# Mutating a minibinder against a Sanguibacter DUF3168 protein

The target was a DUF3168 domain-containing protein from Sanguibacter.

Target sequence: MLAHIESIKAALVPLGWQVHYVNVPEPPTFPYVLLWSGTGDPGSEPPLCGPMDDLEAVVGVTVVAGSPEGVLMVQSAVRAVLSPGDARTRLTVAGRAASLKRTGGQTVQVDRDVKIPGTNTSPAFSVDLYDLHSTPAT

Starting binder: SFRRLIARTMEAVLDMAREFDRQGDDRIVDLVLDLLQDRVEYHADNPDVRRFRREFRRFLPRYRRRKRERS

Here is the predicted structure of the unmutated complex.
Amino acid sequence: MLAHIESIKAALVPLGWQVHYVNVPEPPTFPYVLLWSGTGDPGSEPPLCGPMDDLEAVVGVTVVAGSPEGVLMVQSAVRAVLSPGDARTRLTVAGRAASLKRTGGQTVQVDRDVKIPGTNTSPAFSVDLYDLHSTPAT
Amino acid sequence: SFRRLIARTMEAVLDMAREFDRQGDDRIVDLVLDLLQDRVEYHADNPDVRRFRREFRRFLPRYRRRKRERS
Repeated sequence: MLAHIESIKAALVPLGWQVHYVNVPEPPTFPYVLLWSGTGDPGSEPPLCGPMDDLEAVVGVTVVAGSPEGVLMVQSAVRAVLSPGDARTRLTVAGRAASLKRTGGQTVQVDRDVKIPGTNTSPAFSVDLYDLHSTPAT
Repeated sequence: SFRRLIARTMEAVLDMAREFDRQGDDRIVDLVLDLLQDRVEYHADNPDVRRFRREFRRFLPRYRRRKRERS
């Protein structure tokens, strides 16, 4: 799994926004992208993310920005890199035949209980889900 | 802050799992539940996750019953 997360981060670097895995610095710099993942289907073989093993997982991609418009802009750019047109798209991972397909998303939400320091605005966010397939390359 | 954002994103993902479950897409639901289970355990000490945890634990047995009835 880690190599796949590193490859997703690498694919998003050209966009120029901060990309985090699981943890976000306090205070965060807006906008940012947060990646999070499971380990795979509990009933699937194999359970380990090694070069010899098949992997199926969902990767969560949260976009956070200072406005709903900012979320939509960043999210659109991320989708265009990872799964343009929601098509299954190759992810370059050493020794793997890996791909992503966007399978779900939420409307933009605003956390009105929180204010961005020095402003009267609340952070906005949205979550996309990507279906990760990865098999050893032959 | 970050702790509250995590709880809100987990709630949003559970809502997507409910929609996949309504569509009968059990493969995707199982993968999303794996994601959420890992995050519930990782954030066990975050009080903002308590509402999500309650709803997640309620969802699981109901989903498993519906999945069995579909198979």

All structures and effects described here came from computational predictions, not measurements.

## Design 1: Leu35→Tyr

Leu35, on the binder's second helix, rested against target Trp36, Ser37 and Gly38. The predicted effect of tyrosine was strongly negative, and the starting binder remained the running best. No reliable complex emerged, perhaps because the ring was too bulky so close to the target's backbone.

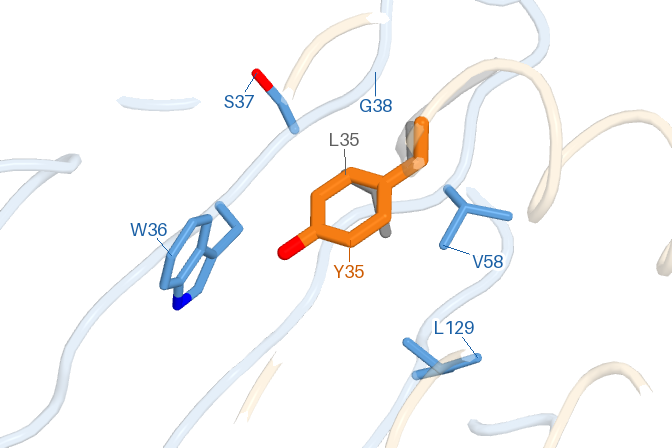
Leu35→Tyr beside target Trp36, Ser37 and Gly38, with the old side chain gray, the new one orange and target residues blue. The close-ups each come from a single predicted structure, whose polar contacts are dashed; some don't hold up in repeat predictions, and the text doesn't count them.

## Design 2: Thr9→Gln + Ala12→Gln + Val32→Thr

On the first helix, Thr9 touched target Thr62, Phe125 and Val127, and Ala12 met Gln106; on the second, Val32 touched target Val58. The modelled interaction got stronger, making this the running best. Gln9 hydrogen-bonded to target Thr62, and Gln12 to Gln109 and the backbone of Thr107 and Val127, while Thr32 made little contact. The longer amides probably helped by reaching polar partners, though no mutation was tested alone.

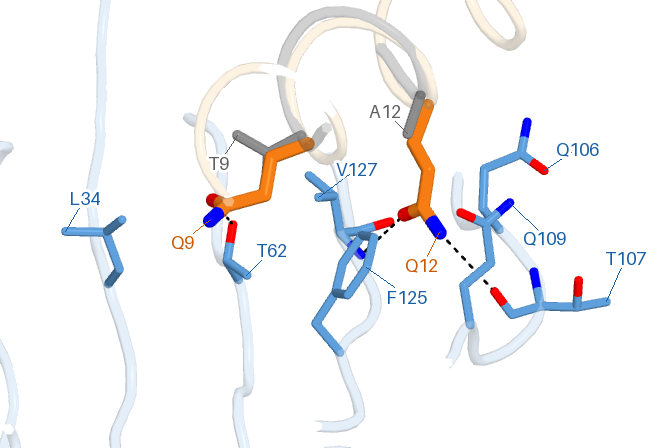
Thr9→Gln and Ala12→Gln with target Thr62, Gln106, Thr107, Gln109 and Val127.

## Design 3: Arg27→Lys

Arg27, on the second helix, formed salt bridges with target Glu56 and Asp131 and a hydrogen bond with His133. The mutant scored below the running best. Lysine kept only Glu56, suggesting that arginine's broad guanidinium group spanned the acids better than a single amine.

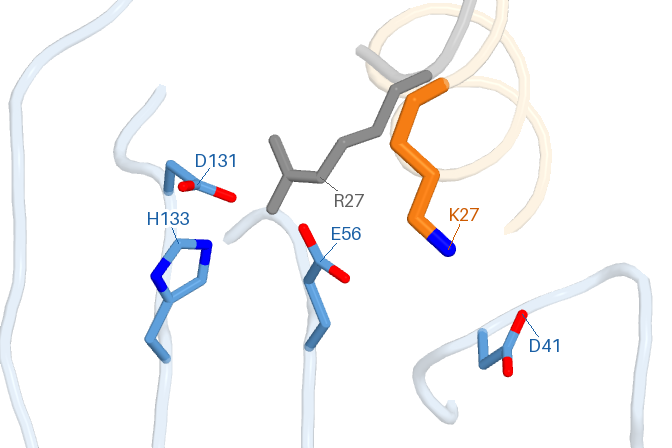
Arg27→Lys near target Glu56, Asp131 and His133.

## Design 4: Arg8→Trp + Leu31→His + Asp34→Ser

Arg8 paired with target Asp111 and Asp113, Leu31 lay along Glu56, Ala57 and Val58, and Asp34 hydrogen-bonded to the Gly40 backbone. The combination was predicted to be very damaging. The binder could not be placed with confidence, so lost charge pairing and disturbed packing were both possible causes.

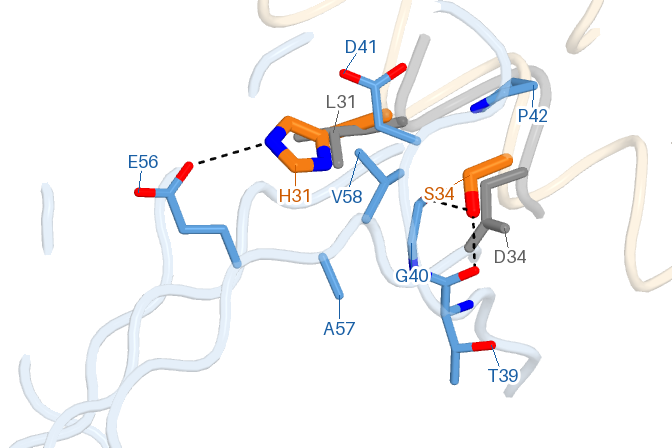
Leu31→His and Asp34→Ser near target Gly40, Glu56, Ala57 and Val58.

## Design 5: Arg39→Gln

Arg39, on the second helix, leaned against target Val22 and Trp36. This mutation was predicted to be advantageous and was carried forward. Glutamine kept the Trp36 contact and hydrogen-bonded to the target's Ser37 backbone. A neutral amide probably suited this largely nonpolar spot better than a charge with no salt-bridge partner.

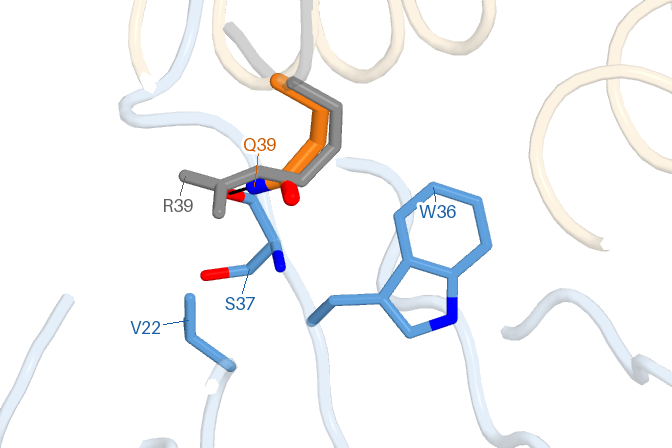
Arg39→Gln with target Val22, Trp36 and Ser37.

## Design 6: Gln12→Arg + Arg27→Asn + Leu36→Tyr

Gln12 hydrogen-bonded to target Gln109 and the Val127 backbone, Arg27 bridged Glu56 and Asp131, and binder Leu36 grazed the target's Trp36. The modelled interaction got much weaker. Arg12 traded its predecessor's bonds for one to target Gln106, Asn27 only hydrogen-bonded to Glu56, and Tyr36 found no lasting partner. Disturbing both polar anchors was the likely cost.

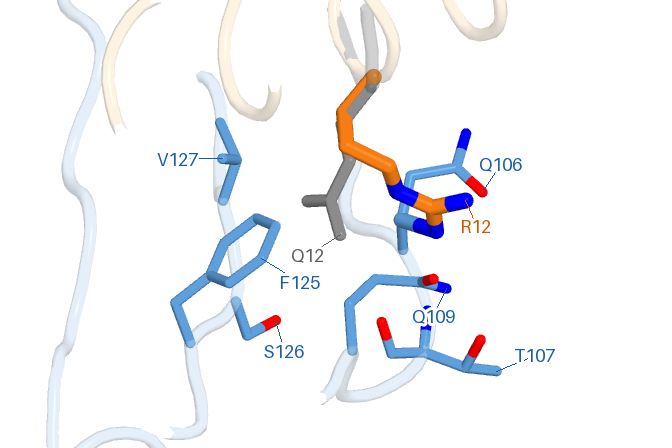
Gln12→Arg among target Gln106, Gln109, Phe125 and Val127.

## Design 7: Gln12→Arg + Phe20→Tyr + Leu31→Met

Alongside Gln12 and its hydrogen bonds, this design changed Phe20, which covered target Thr103 and Leu129, and Leu31, which lay along Glu56 to Val58. It scored far below the running best. Arg12 made no hydrogen bonds, Tyr20 only skimmed the surface, and Met31 lost target Ala57. Arginine at 12 was a recurring suspect, but looser packing could also have contributed.

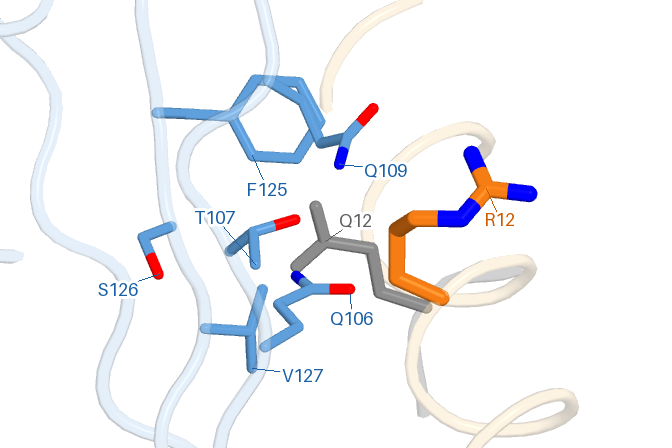
Gln12→Arg beside target Gln109, Phe125 and Val127.

## Design 8: Arg27→Lys + Asp34→Asn + Leu35→Ile

Arg27 held target Glu56 and Asp131, Asp34 had no stable contact in the running best, and Leu35 sat against Trp36 to Gly38. The predicted effect was strongly negative. Lys27 again missed target Asp131, and Asn34 brushed Gly38. Ile35 kept leucine's contacts and added target Val58, but binder Met10 and Phe20 lost packing. The β-branched isoleucine may have shifted the fit, compounding the lysine's cost.

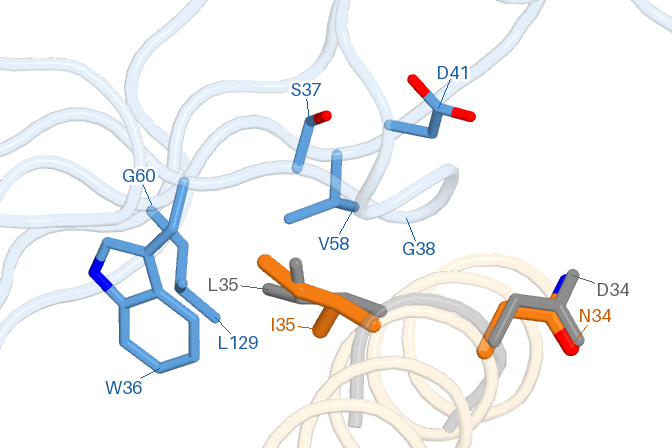
Leu35→Ile and Asp34→Asn near target Trp36, Ser37, Gly38 and Val58.

## Design 9: Arg4→Gln + Arg8→Lys + Gln9→Glu

Arg4 paired with target Asp113, Arg8 with Asp111 and Asp113, and Gln9 touched Trp36 and hydrogen-bonded to Thr62. The mutations were predicted to be tolerated, without displacing the running best. Gln4 lost its salt bridge, but Lys8 preserved the charge pairing and Glu9 kept the bond to target Thr62. A single positive charge may have sufficed at this acidic loop.

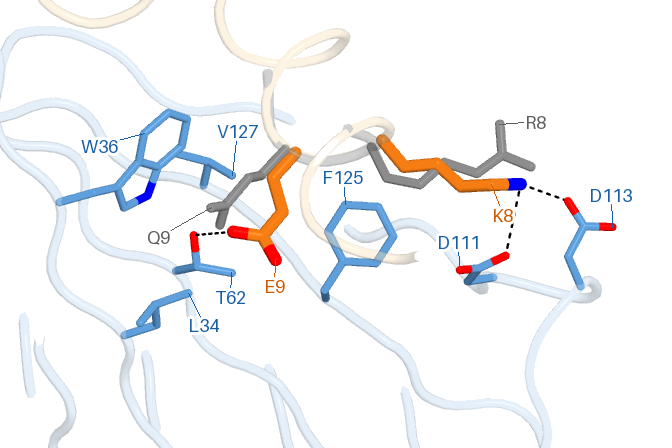
Gln9→Glu and Arg8→Lys with target Trp36, Thr62, Asp111 and Asp113.

## Design 10: Met16→Ser + Ile28→Val + Asp34→Asn

Met16 stretched across target Gly104 to Gln106, Val127 and Leu129; Ile28 touched Val58, Thr103 and Asp131; Asp34 had no regular partner. The design scored level with the running best and was not kept. Val28 made only light contact and Asn34 none that persisted. Ser16 and binder Glu19 hydrogen-bonded to target Gln106, possibly offsetting the lost packing.

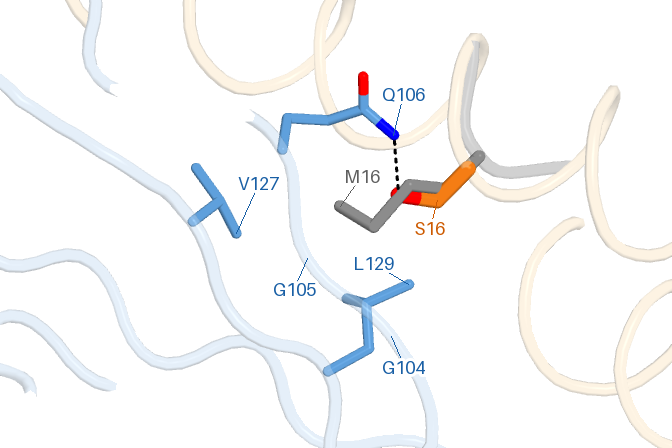
Met16→Ser beside target Gly104, Gln106, Val127 and Leu129.

## Design 11: Gln9→Leu

Gln9 lay against target Trp36 and hydrogen-bonded to Thr62. With leucine, the modelled interaction became much weaker. Leu9 touched target Trp36, Thr62 and Phe125 but could not hydrogen-bond, and neighbouring binder Gln12 lost its bonds to Gln109 and Val127. Hydrophobic contact alone apparently could not replace this polar network.

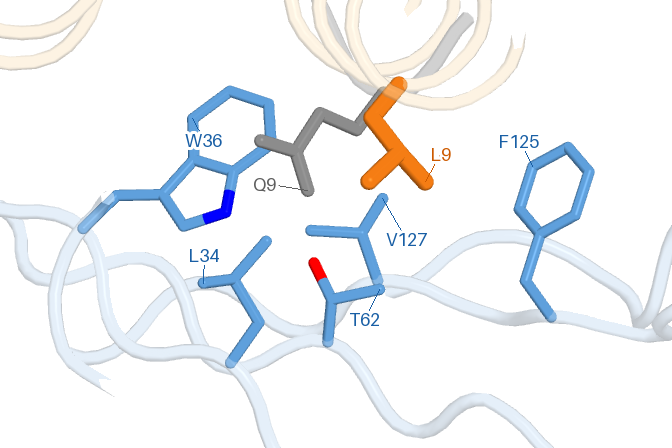
Gln9→Leu among target Trp36, Thr62 and Phe125.

## Design 12: Leu5→Phe + Ile28→Val + Leu31→Arg

Leu5 touched target Val64 and Phe125, Ile28 met Val58, Thr103 and Asp131, and Leu31 ran along Glu56 to Val58. Together the mutations were predicted to be highly damaging. Phe5 added target Asp111, while Val28 lost its contacts. Arg31 paired with target Glu56 and Asp131, but binder Arg27 lost Asp131, so the arginines may simply have competed.

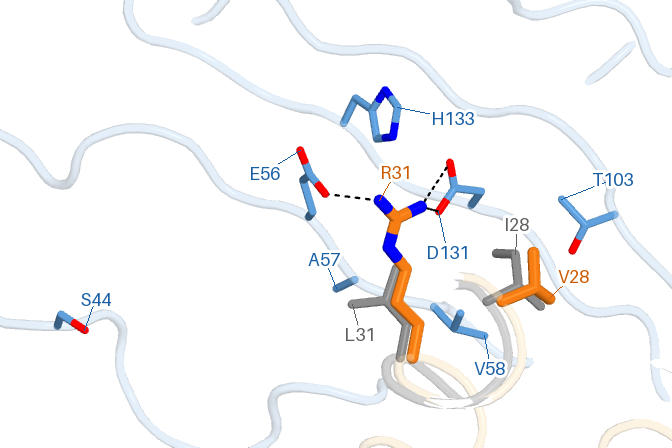
Leu31→Arg and Ile28→Val near target Glu56, Val58, Asp131 and His133.

## Design 13: Gln9→Tyr + Asp38→Glu + Tyr42→Phe

Gln9 met target Trp36 and Thr62. On the second helix, Asp38 hydrogen-bonded to the target's Thr39 backbone, and Tyr42 touched Val22 and bonded to Asn23. The predicted effect was positive, and this became the running best. Tyr9 nestled among target Leu34, Trp36, Thr62, Val64, Phe125 and Val127 and hydrogen-bonded to Tyr32. Glu38 and Phe42 stayed in contact but gave up hydrogen bonds. Tyrosine's pairing of broad packing with a polar tip was the likeliest source of the gain, though it was not isolated.

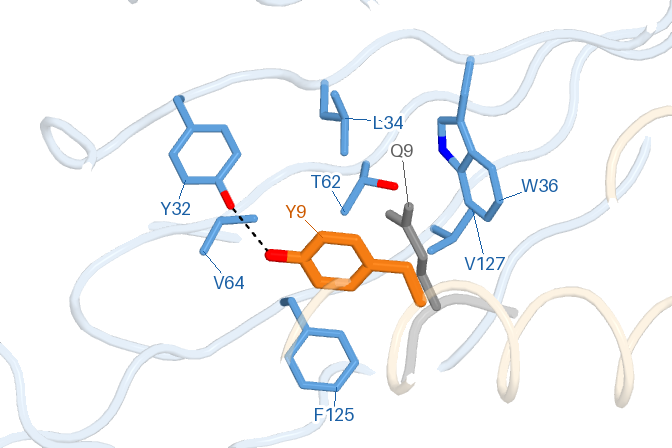
Gln9→Tyr surrounded by target Tyr32, Leu34, Trp36, Thr62, Val64, Phe125 and Val127.

## Design 14: Phe2→Lys + Gln12→Met + Phe20→His

Phe2 sat between the target loops carrying Pro28 and Ile116, Gln12 bonded to the Thr107 and Val127 backbone, and Phe20 covered Thr103 and Leu129. This design scored far below the running best. Lys2 disengaged, Met12 packed without hydrogen bonds, and His20 swapped its packing for a bond to the target's Thr103 backbone. Each loss plausibly contributed.

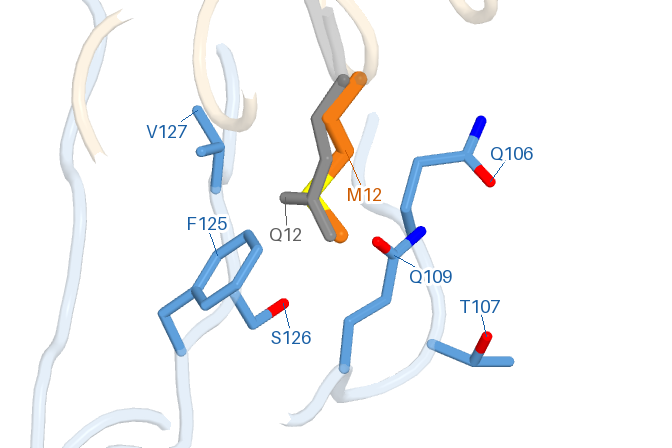
Gln12→Met with target Gln106, Thr107, Gln109, Phe125 and Val127.

## Design 15: Arg8→Ile + Tyr9→Lys + Thr32→Phe

Arg8 paired with target Asp111, Tyr9 filled the patch around Trp36, and Thr32 lightly touched Val58 and Leu129. The predicted effect was severely negative. No trustworthy binding arrangement was found. Burying lysine among nonpolar residues was a plausible cause, as were the lost salt bridge and added bulk at binder position 32.

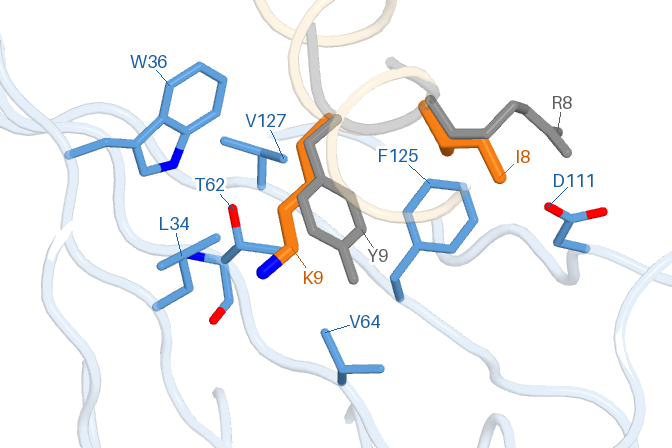
Tyr9→Lys and Arg8→Ile, laid onto the earlier design's pose, near target Trp36, Thr62, Asp111 and Phe125.

## Design 16: Phe2→Ile + Ile6→Val + Thr32→Val

Phe2 contacted target Glu26 to Pro28, Phe30, Val114, Ile116 and Pro117. Ile6 grazed target Val22, Val24 and Leu34, and Thr32 grazed Val58 and Leu129. The modelled interaction got weaker. Ile2 kept only target Pro28 and Phe30, Val6 lost touch, and Val32 settled against Val58; binder Tyr9 also lost its bond to Tyr32. Isoleucine was probably too small to span both loops.

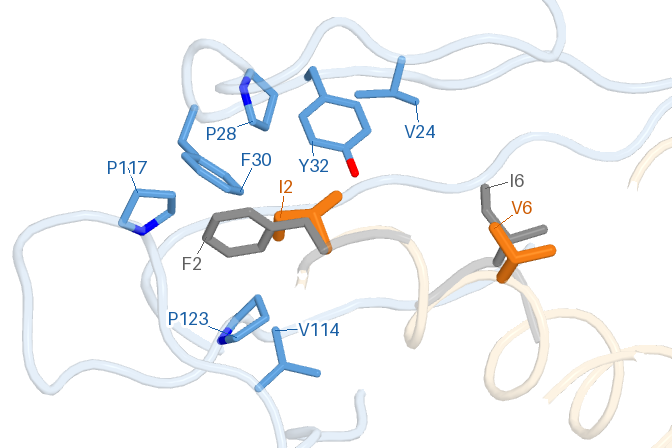
Phe2→Ile and Ile6→Val near target Val24, Pro28, Phe30, Val114 and Pro117.

## The best design and what this target wants

Design 13 was the overall best, with a confidently modelled interface that scored far above the start. It carried Thr9→Tyr + Ala12→Gln + Val32→Thr + Asp38→Glu + Arg39→Gln + Tyr42→Phe.

Final binder: SFRRLIARYMEQVLDMAREFDRQGDDRIVDLTLDLLQEQVEFHADNPDVRRFRREFRRFLPRYRRRKRERS

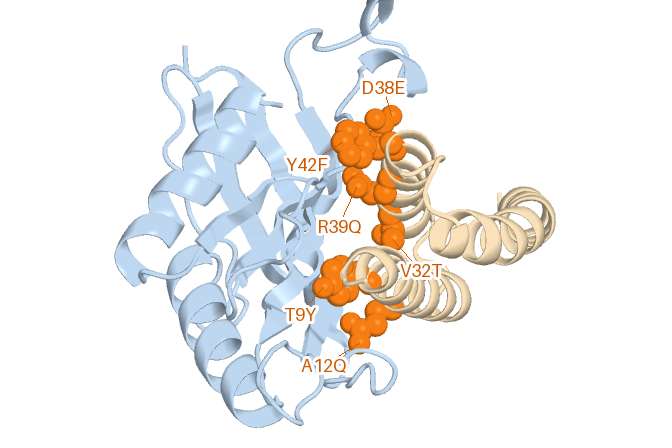
The final complex, with the target pale blue, the binder pale orange and side chains that differ from the start as orange spheres.

On the binder's first helix, the predictions favored an aromatic ring at 2 between the target's loops and a positive charge at 8 facing Asp111. Position 9 did best with tyrosine, packing around target Trp36 while still hydrogen-bonding, and 12 with glutamine bonding to the target's backbone. Phe20 was best retained over target Thr103 and Leu129, whereas binder positions 4 and 16 appeared more forgiving.

On the second helix, they favored arginine at 27 spanning target Glu56 and Asp131, leucines at 31 and 35 against the strands, and neutral glutamine at 39 beside target Trp36.

The clearest mutations to avoid, each tested alone, were leucine at 9, lysine at 27 and tyrosine at 35. With less certainty, since they came in combinations, the predictions also argued against removing the ring at 2 or the charge at 8, placing lysine at 9, and replacing Gln12 or Leu31.